Q: The target is a ferredoxin, a 4Fe-4S iron-sulfur cluster binding protein from Desulfobacteraceae, or possibly one domain of it.

Target sequence: MIKHGKPVIDLSECVLCDICVELCPDVFIKNSSDYIEVSENVEQLLYDDHGNLINPSLLEDIKDAIKTCRGDCISWDEKTETKSV

Starting antibody Fv, numbered sequentially along each chain: VH: DVQLQESGPSLVKPSQTLSLTCSVTGDVRRAGALSWIRKFPGNRLEYMGYVTNKGKTYYNPSLKSRISITRDTSKNQYYLDLNSVTTEDTATYYCANANLQYWGQGTLVTVSA VL: DIVLTQSPATLSVTPGNSVSLSCRASQSVGRFFHWYQQKSHESPRLLIKYAYMRDSGIPSRFRGRGRGTRFRLSINSVETEDFGMYFCQQSDEFPDTFGGGTKLEIK

Here is the predicted structure of the unmutated complex.
Amino acid sequence: MIKHGKPVIDLSECVLCDICVELCPDVFIKNSSDYIEVSENVEQLLYDDHGNLINPSLLEDIKDAIKTCRGDCISWDEKTETKSV
Amino acid sequence: DVQLQESGPSLVKPSQTLSLTCSVTGDVRRAGALSWIRKFPGNRLEYMGYVTNKGKTYYNPSLKSRISITRDTSKNQYYLDLNSVTTEDTATYYCANANLQYWGQGTLVTVSA
Amino acid sequence: DIVLTQSPATLSVTPGNSVSLSCRASQSVGRFFHWYQQKSHESPRLLIKYAYMRDSGIPSRFRGRGRGTRFRLSINSVETEDFGMYFCQQSDEFPDTFGGGTKLEIK
Repeated sequence: MIKHGKPVIDLSECVLCDICVELCPDVFIKNSSDYIEVSENVEQLLYDDHGNLINPSLLEDIKDAIKTCRGDCISWDEKTETKSV
Repeated sequence: DVQLQESGPSLVKPSQTLSLTCSVTGDVRRAGALSWIRKFPGNRLEYMGYVTNKGKTYYNPSLKSRISITRDTSKNQYYLDLNSVTTEDTATYYCANANLQYWGQGTLVTVSA
Repeated sequence: DIVLTQSPATLSVTPGNSVSLSCRASQSVGRFFHWYQQKSHESPRLLIKYAYMRDSGIPSRFRGRGRGTRFRLSINSVETEDFGMYFCQQSDEFPDTFGGGTKLEIK
């Protein structure tokens, strides 16, 4: 199974090249200050209510964005297994 | 948008250091990572390297012992130094942003005795 | 370094006709592949990014396609301002590399 997680961006390392926005505009969004943010609904785009990956092509686009980032500012934050109940 | 402009000497003697400046105006945040590219006679392009807004550098291995890319954040300027030049370093030198969308006008540098 | 081989070296065309330019990579670059136009005494102009996406302001007659090792740039109904040099570039593996260029000239 692919591990549940989401992309995160370190704005202090971001060089504002916009490559990630261009590759994956549903996930990487420019805010009103022209900085890049990860969409608040990224987990809903990637996973169903049970944590199953429902959009593998979007995941590949995110991996492409991580690979090509010239500032090395995007990483994958794996979700810890916090569901115990 | 961002504007980039190269400046520096047009003639350099062999064995000297080629030194160029890229000046950035407009939305200067977008040139926080700046690349240097050169075009040789005969239309061959070579990616030389880049520097990030944190000062981290990435150099083409073919140039690694001769190249230095630096920046002055207070002036929004970026610098290329290429040591020990030969006539084979004669080229038009460009600066460009990280995704090579915005380019300077280019400056021809001739290396000749 | 990834070698990009462009063909043909020169392509002669009558305005109004369509052309296709080729670029081959020595290993897969996925879609991290781009096309530039350069006219005499000008800087390179980004045309197509990530194999198929036109840059802002690029006319729709320019179309890119391909993935992996083989890429093509199509120009439908060539216009007189389209004559010049065309370069491919990969950004999959540092250092970025460029093809040797295709000269598009009037027939």

A: Every structure and binding outcome here is a prediction, with nothing measured.

Q: Round one makes three VH replacements: R to A at position 29, A to T at 33 and A to G at 98. What happens?

A: Computed binding holds level, so the starting design remains the current lead. VH R29 lies against target L16 and Y35 and hydrogen-bonds to Y35, whereas alanine only grazes V15. VH T33 trades contact with V15 for contact with target R70, including a hydrogen bond to its backbone, while VH G98 mostly lets go of R70. Gains and losses may cancel.

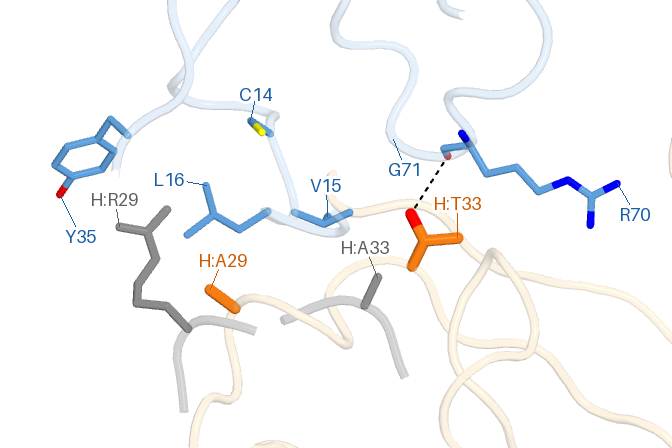
VH A to T at 33 and R to A at 29 near target V15, L16, Y35 and R70, with old side chains gray, new ones orange and target residues blue. Here and below, any dashes link polar atoms that lie close in one sampled model; the text follows the consensus of the predictions, so the two can differ.

Q: What about R to G at VH position 30, with Q to E at VH 101?

A: Computed binding goes down. Although close to the target's positive K30, VH R30 forms a salt bridge with target D34 and a hydrogen bond to the L16 backbone. Glycine supplies neither, and VH R29 also loses its bond to Y35. VH 101 has no steady contact either way, making position 30 the likelier cause.

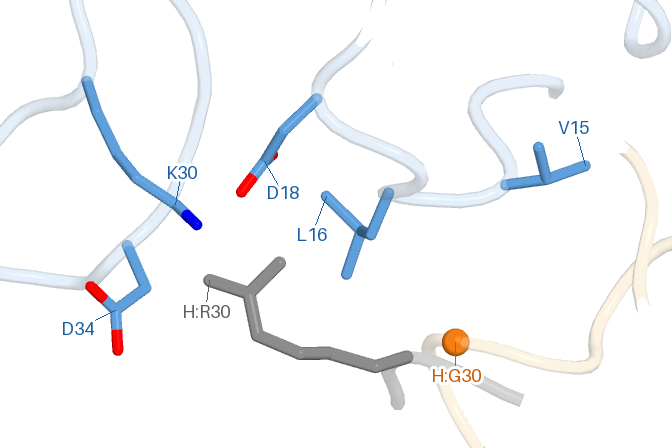
VH R to G at 30, beside target L16, K30 and D34.

Q: Next come N to L at VH position 53, K to L at VH 54 and S to D at VL 91.

A: Computed binding falls sharply, and no reliable complex is predicted. In the current lead, VH N53 skims the target loop from S12 to V15, VH K54 rests against E13, and VL S91 brushes R70. Leucines may suit the polar S12 and E13 poorly, but there are no new contacts to check.

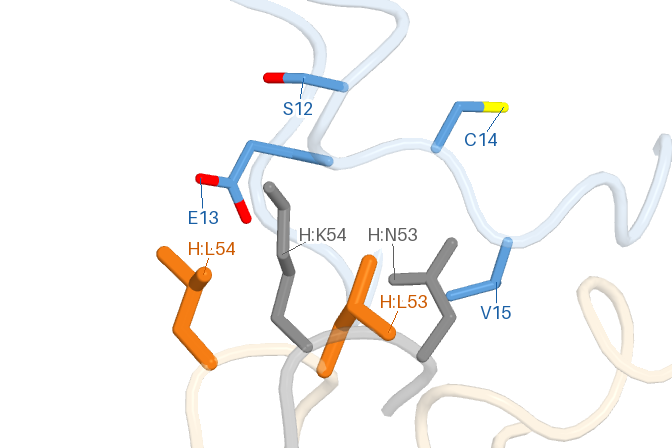
VH N to L at 53 and K to L at 54, by target S12 through V15.

Q: And R to K at VH position 29, with F to Y at both VL 32 and VL 94?

A: Computed binding drops steeply, leaving the placement uncertain. VH R29 contacts target L16 and Y35, VL F32 meets D64, and VL F94 hardly reaches R70. These contacts don't explain why such conservative replacements cost so much.

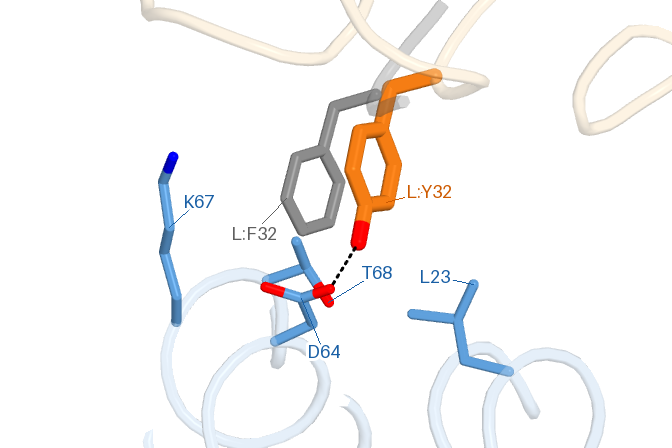
VL F to Y at 32, among target L23, D64, K67 and T68.

Q: How about R to E at VH position 30, Y to H at VH 58 and R to G at VL 31?

A: There is a large fall in computed binding, without a dependable structure. All three original residues engage target acids: VH R30 pairs with D34, VH Y58 hydrogen-bonds to D72, and VL R31 pairs with D61 and D64. Removing two positive charges and adding a negative one probably suits these surfaces badly.

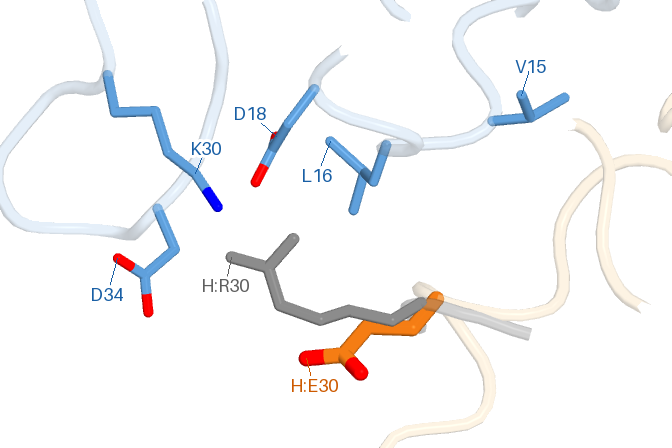
VH R to E at 30, near target D18, K30 and D34.

Q: What comes of G to R at VH position 32, N to Q at VH 53 and F to H at VL 32?

A: Computed binding goes up, and this becomes the current lead. Where glycine made no steady contact, VH R32 lies against target V15 and L16; arginine's long hydrocarbon stem can cover nonpolar groups. The longer VH Q53 hydrogen-bonds to the C14 backbone, and VL H32 adds L23 and T68 to the existing D64 contact. Nearby, VH T52 meets V15 and VH R29 pairs with D34, though the hydrogen bonds from VH R29 and R30 disappear. The three replacements share the credit.

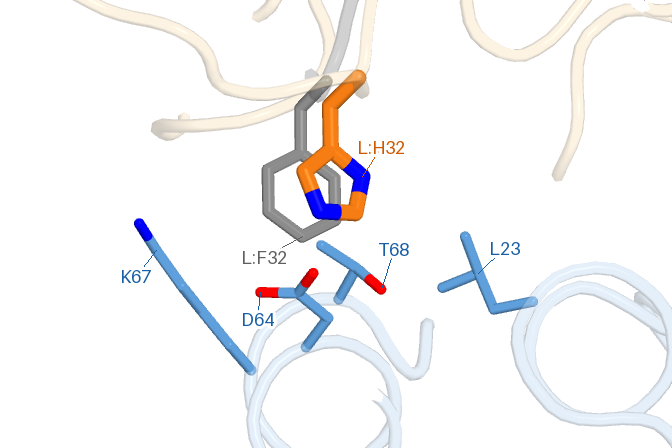
VL F to H at 32, with target L23, D64 and T68.

Q: Now Y to N at VH position 50, N to S at VH 99 and F to H at VL 94?

A: Computed binding goes far down, and the complex cannot be modelled with confidence. VH Y50 lies along target R70 and hydrogen-bonds to its backbone, while VH N99 bonds to the C17 backbone and touches I19. Shorter side chains may fail to reach these partners. VL F94 only grazes R70.

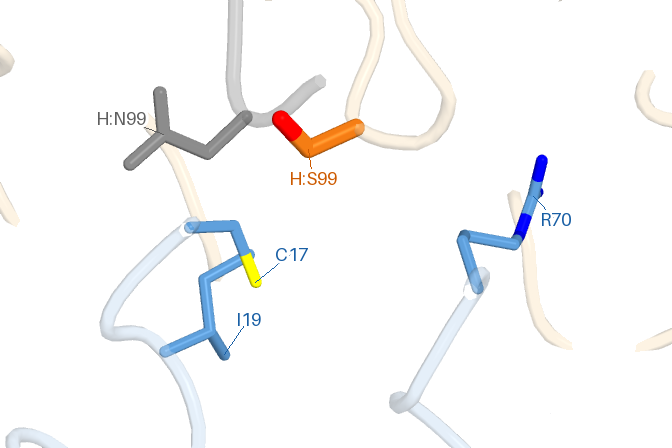
VH N to S at 99, near target C17, I19 and R70.

Q: In VL, what do M to D at position 53 and E to D at 93 do?

A: They leave computed binding about unchanged, and neither is kept. VL M53 scarcely meets target E22, and aspartate puts a like charge near it, apparently at little cost. VL 93 has no steady contact in either form.

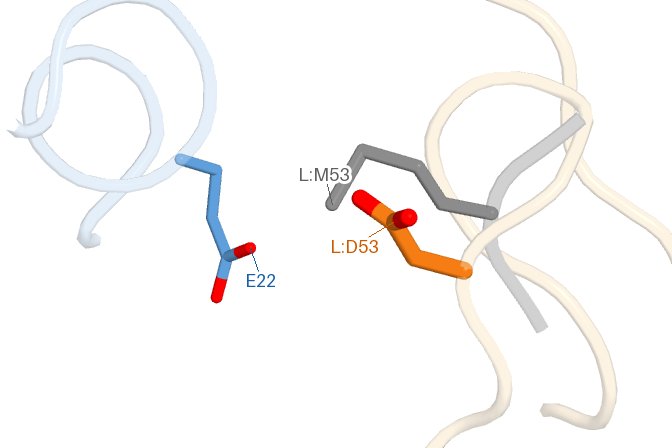
VL M to D at 53, next to target E22.

Q: What about A to L at VH position 98, with M to E at VL 53?

A: Computed binding suffers a large drop, with no trustworthy arrangement predicted. VH A98 sits against target R70, where leucine may be too bulky. Glutamate at VL 53 could also bring its charge closer to E22 than aspartate does. Either might be responsible.

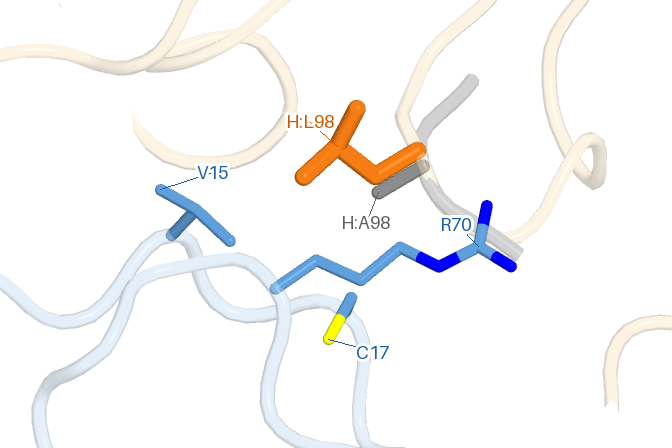
VH A to L at 98, among target V15, C17 and R70.

Q: Next are G to D at VH position 55, S to F at VL 91 and E to D at VL 93.

A: Computed binding rises, and all three enter the current lead. VL S91 only skims target T68 and R70, whereas phenylalanine settles against I19 and T68. VH N99 shifts its close contact from I19 to C17, and VL Y50 gains a hydrogen bond to E22. The other two replacements make no steady contact, so the new ring against a nonpolar patch is the likeliest contributor, though it is not tested alone.

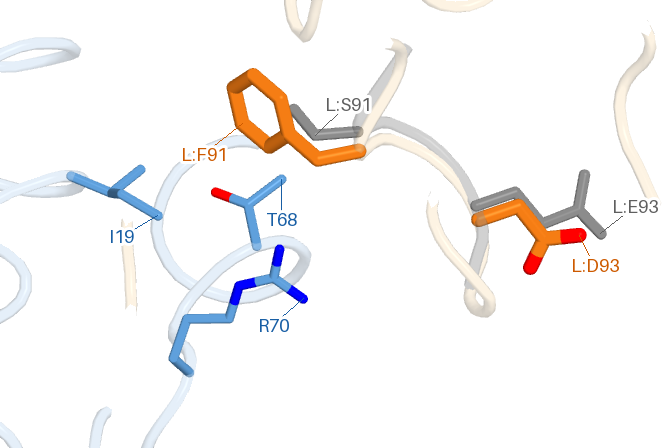
VL S to F at 91 and E to D at 93, with target I19, T68 and R70.

Q: And R to L at VH position 29, N to L at VH 99 and Y to F at VL 50?

A: Computed binding hardly moves, so the current lead stands. VH L29 gives up the salt bridge to target D34. VH L99 loses the backbone bond to C17 but touches C17, I19 and R70. VL F50 loses the hydrogen bond to E22 and adds I19 to its contacts with E22 and L23. Added nonpolar contact may offset the lost polar bonds.

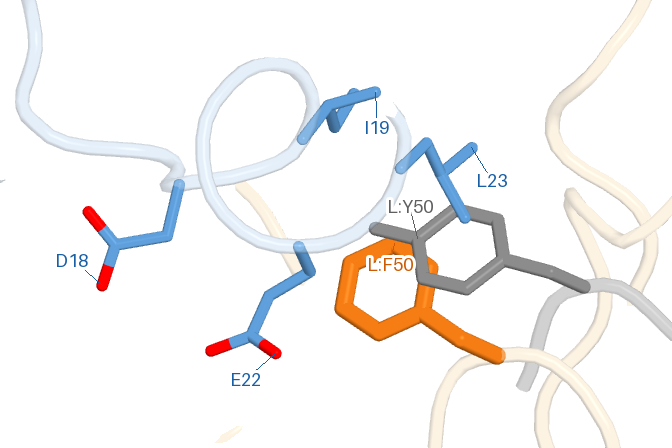
VL Y to F at 50, beside target I19, E22 and L23.

Q: What follows from R to G at VH position 32, A to G at VH 33 and H to F at VL 32?

A: Down goes computed binding. The glycines barely reach target V15, where VH R32 covered V15 and L16 and VH A33 met V15. VL F32 keeps D64 and T68 but loses L23. Two of these replacements undo parts of round six, supporting the value of covering these nonpolar residues.

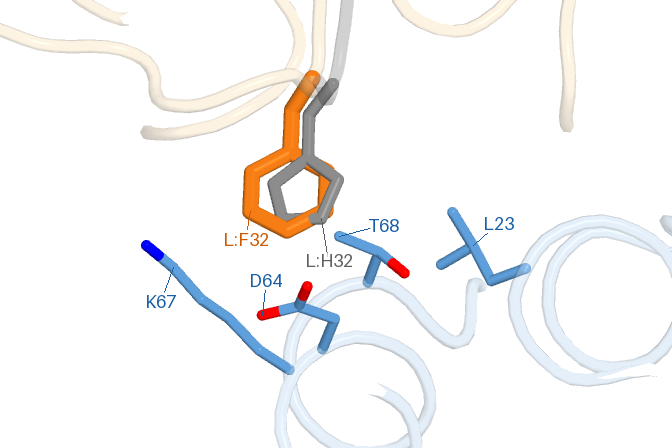
VL H to F at 32, near target L23, D64 and T68.

Q: In VH, how do R to K at position 32, Y to F at 50 and Y to L at 58 fare?

A: Computed binding goes down a long way. VH K32 still covers target V15 and L16. But VH F50, lacking the hydroxyl, loses the bond to the R70 backbone and most contact with that residue, while VH L58 loses both the bond and the contact with D72. The missing tyrosines are the probable cause.

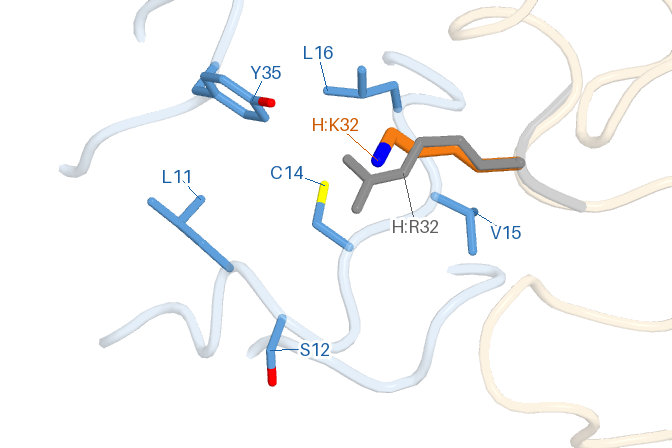
VH R to K at 32, by target C14, V15 and L16.

Q: What about R to E at VH position 32, Y to E at VH 50 and D to Y at VL 96?

A: The loss in computed binding is large, and no convincing complex emerges. VL 96 can no longer form its salt bridge with target R70, VH 50 loses the ring that lay along R70, and VH 32 brings an acid toward V15 and L16. Disturbing two partners of R70 at once plausibly matters.

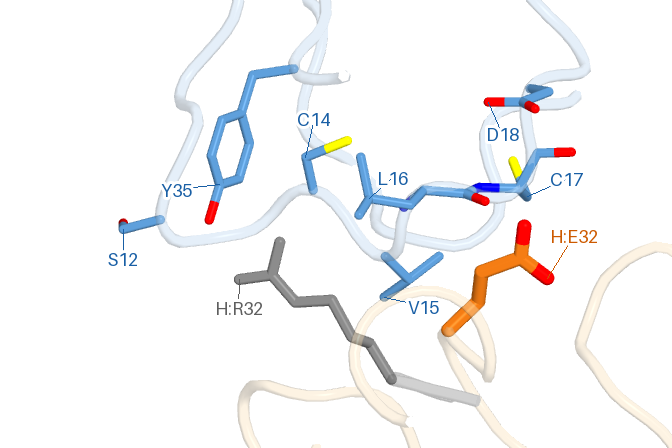
VH R to E at 32, laid onto the earlier design's pose, near target V15, L16 and D18.

Q: In VL, what happens with Y to F at position 50 and D to Y at 92?

A: Computed binding goes up, making this the current lead. VL F50 again trades its bond to target E22 for contact with I19. VL D92 had only a salt bridge to K67; tyrosine lies against D64 and K67, hydrogen-bonds to D64, and bonds to K67 through its own backbone. VL D93, carried from round ten, takes over the salt bridge, and VL H32 bonds to T68, although salt bridges to D61 and E22 are lost. Since VL F50 also appears in the level round eleven, Y92 may matter more, but it is not isolated.

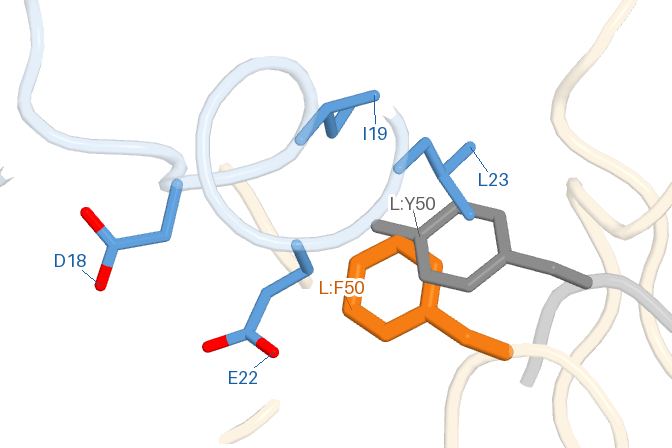
VL Y to F at 50, against target I19, E22 and L23.

Q: Next, K to H at VH position 56, A to G at VH 98 and F to Y at VL 91?

A: Computed binding declines. VH K56, now paired with target E13, gives way to a histidine that makes only a hydrogen bond. VH G98 swaps contact with C17 for a backbone bond to R70. VL Y91 still meets I19, but VL F50 no longer does. Weaker charge pairing at E13 and less cover for I19 may outweigh VL K49's regained salt bridge to E22.

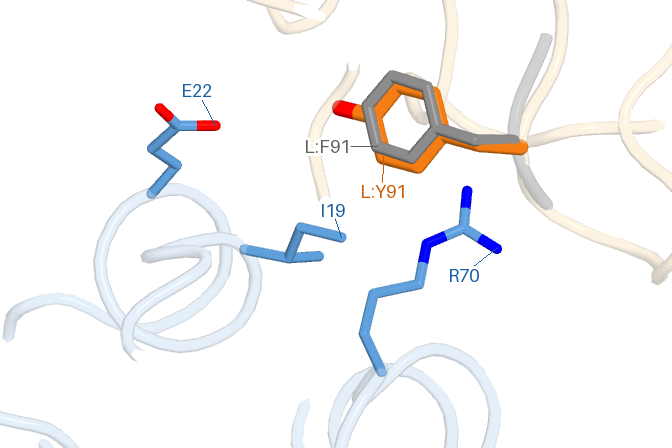
VL F to Y at 91, with target I19, E22 and R70.

Q: And N to L at VH position 99, R to D at VL 31 and Y to R at VL 92?

A: These lower computed binding. VH L99 exchanges the bond to target C17 for contact with I19, and VL D31 largely loses R31's contact with L23. VL R92 pairs with D64 but sits near the positive K67, where tyrosine engaged both. VH L99 is tolerated in round eleven, which points toward the VL replacements.

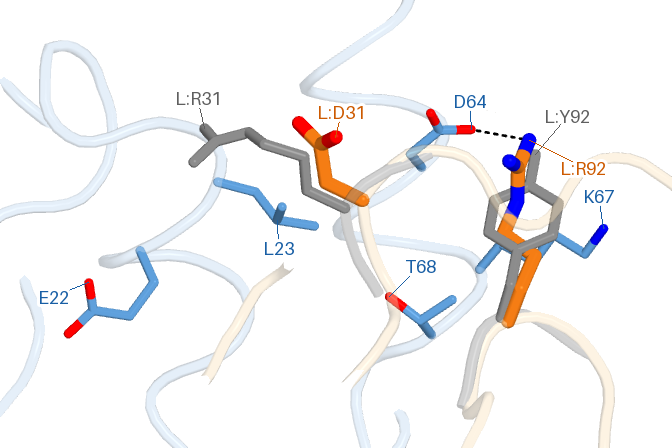
VL Y to R at 92 and R to D at 31, near target L23, D64 and K67.

Q: What about A to P at VH position 33, F to I at VL 50 and F to W at VL 91?

A: Computed binding goes down heavily. VH P33 adds target R70 to its V15 contact, and VL W91 adds L23 and T68 to I19, while VL I50 loses I19. Elsewhere, new hydrogen bonds form, but VH R32 leaves V15 and L16, and VH Y50 loses its bond to R70. Proline may reshape its loop, displacing contacts more valuable than those gained.

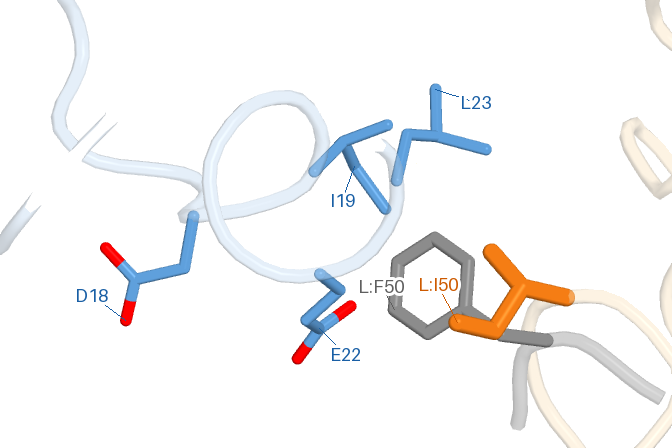
VL F to I at 50, beside target I19, E22 and L23.

Q: Which design is best overall?

A: The one from round fifteen, with computed binding far above the start and a confidently predicted interface. It carries R32, Q53 and D55 in VH, and H32, F50, F91, Y92 and D93 in VL.

Final sequence: VH: DVQLQESGPSLVKPSQTLSLTCSVTGDVRRARALSWIRKFPGNRLEYMGYVTQKDKTYYNPSLKSRISITRDTSKNQYYLDLNSVTTEDTATYYCANANLQYWGQGTLVTVSA VL: DIVLTQSPATLSVTPGNSVSLSCRASQSVGRHFHWYQQKSHESPRLLIKFAYMRDSGIPSRFRGRGRGTRFRLSINSVETEDFGMYFCQQFYDFPDTFGGGTKLEIK

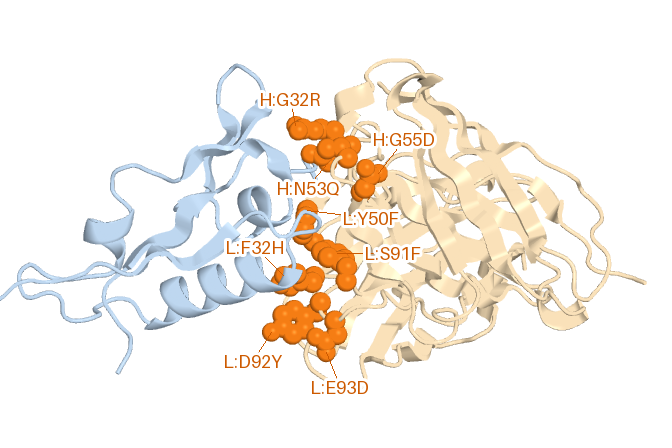
The whole final complex, target pale blue and binder pale orange, with side chains that differ from the start as orange spheres.

Q: What does this target want from a binder?

A: The predictions favor covering two nonpolar patches: target V15 and L16 with a long side chain at VH 32 beside alanine at VH 33, and target I19 and L23 with phenylalanines at VL 50 and 91 and histidine at VL 32. Around them, they favor tyrosines at VH 50, VH 58 and VL 92 for the R70 backbone, D72 and D64, and amides at VH 53 and 99 for the target's backbone, though leucine is tolerated at 99. Charges are best matched: aspartates at VL 96 and 93 for R70 and K67, and lysine at VH 56 for E13.

With the caution that every replacement is tested in company, the predictions disfavor removing those tyrosines, putting glycine or an acid in place of the arginines at VH 30, VH 32 and VL 31, and adding bulk at VH 98 or proline at VH 33.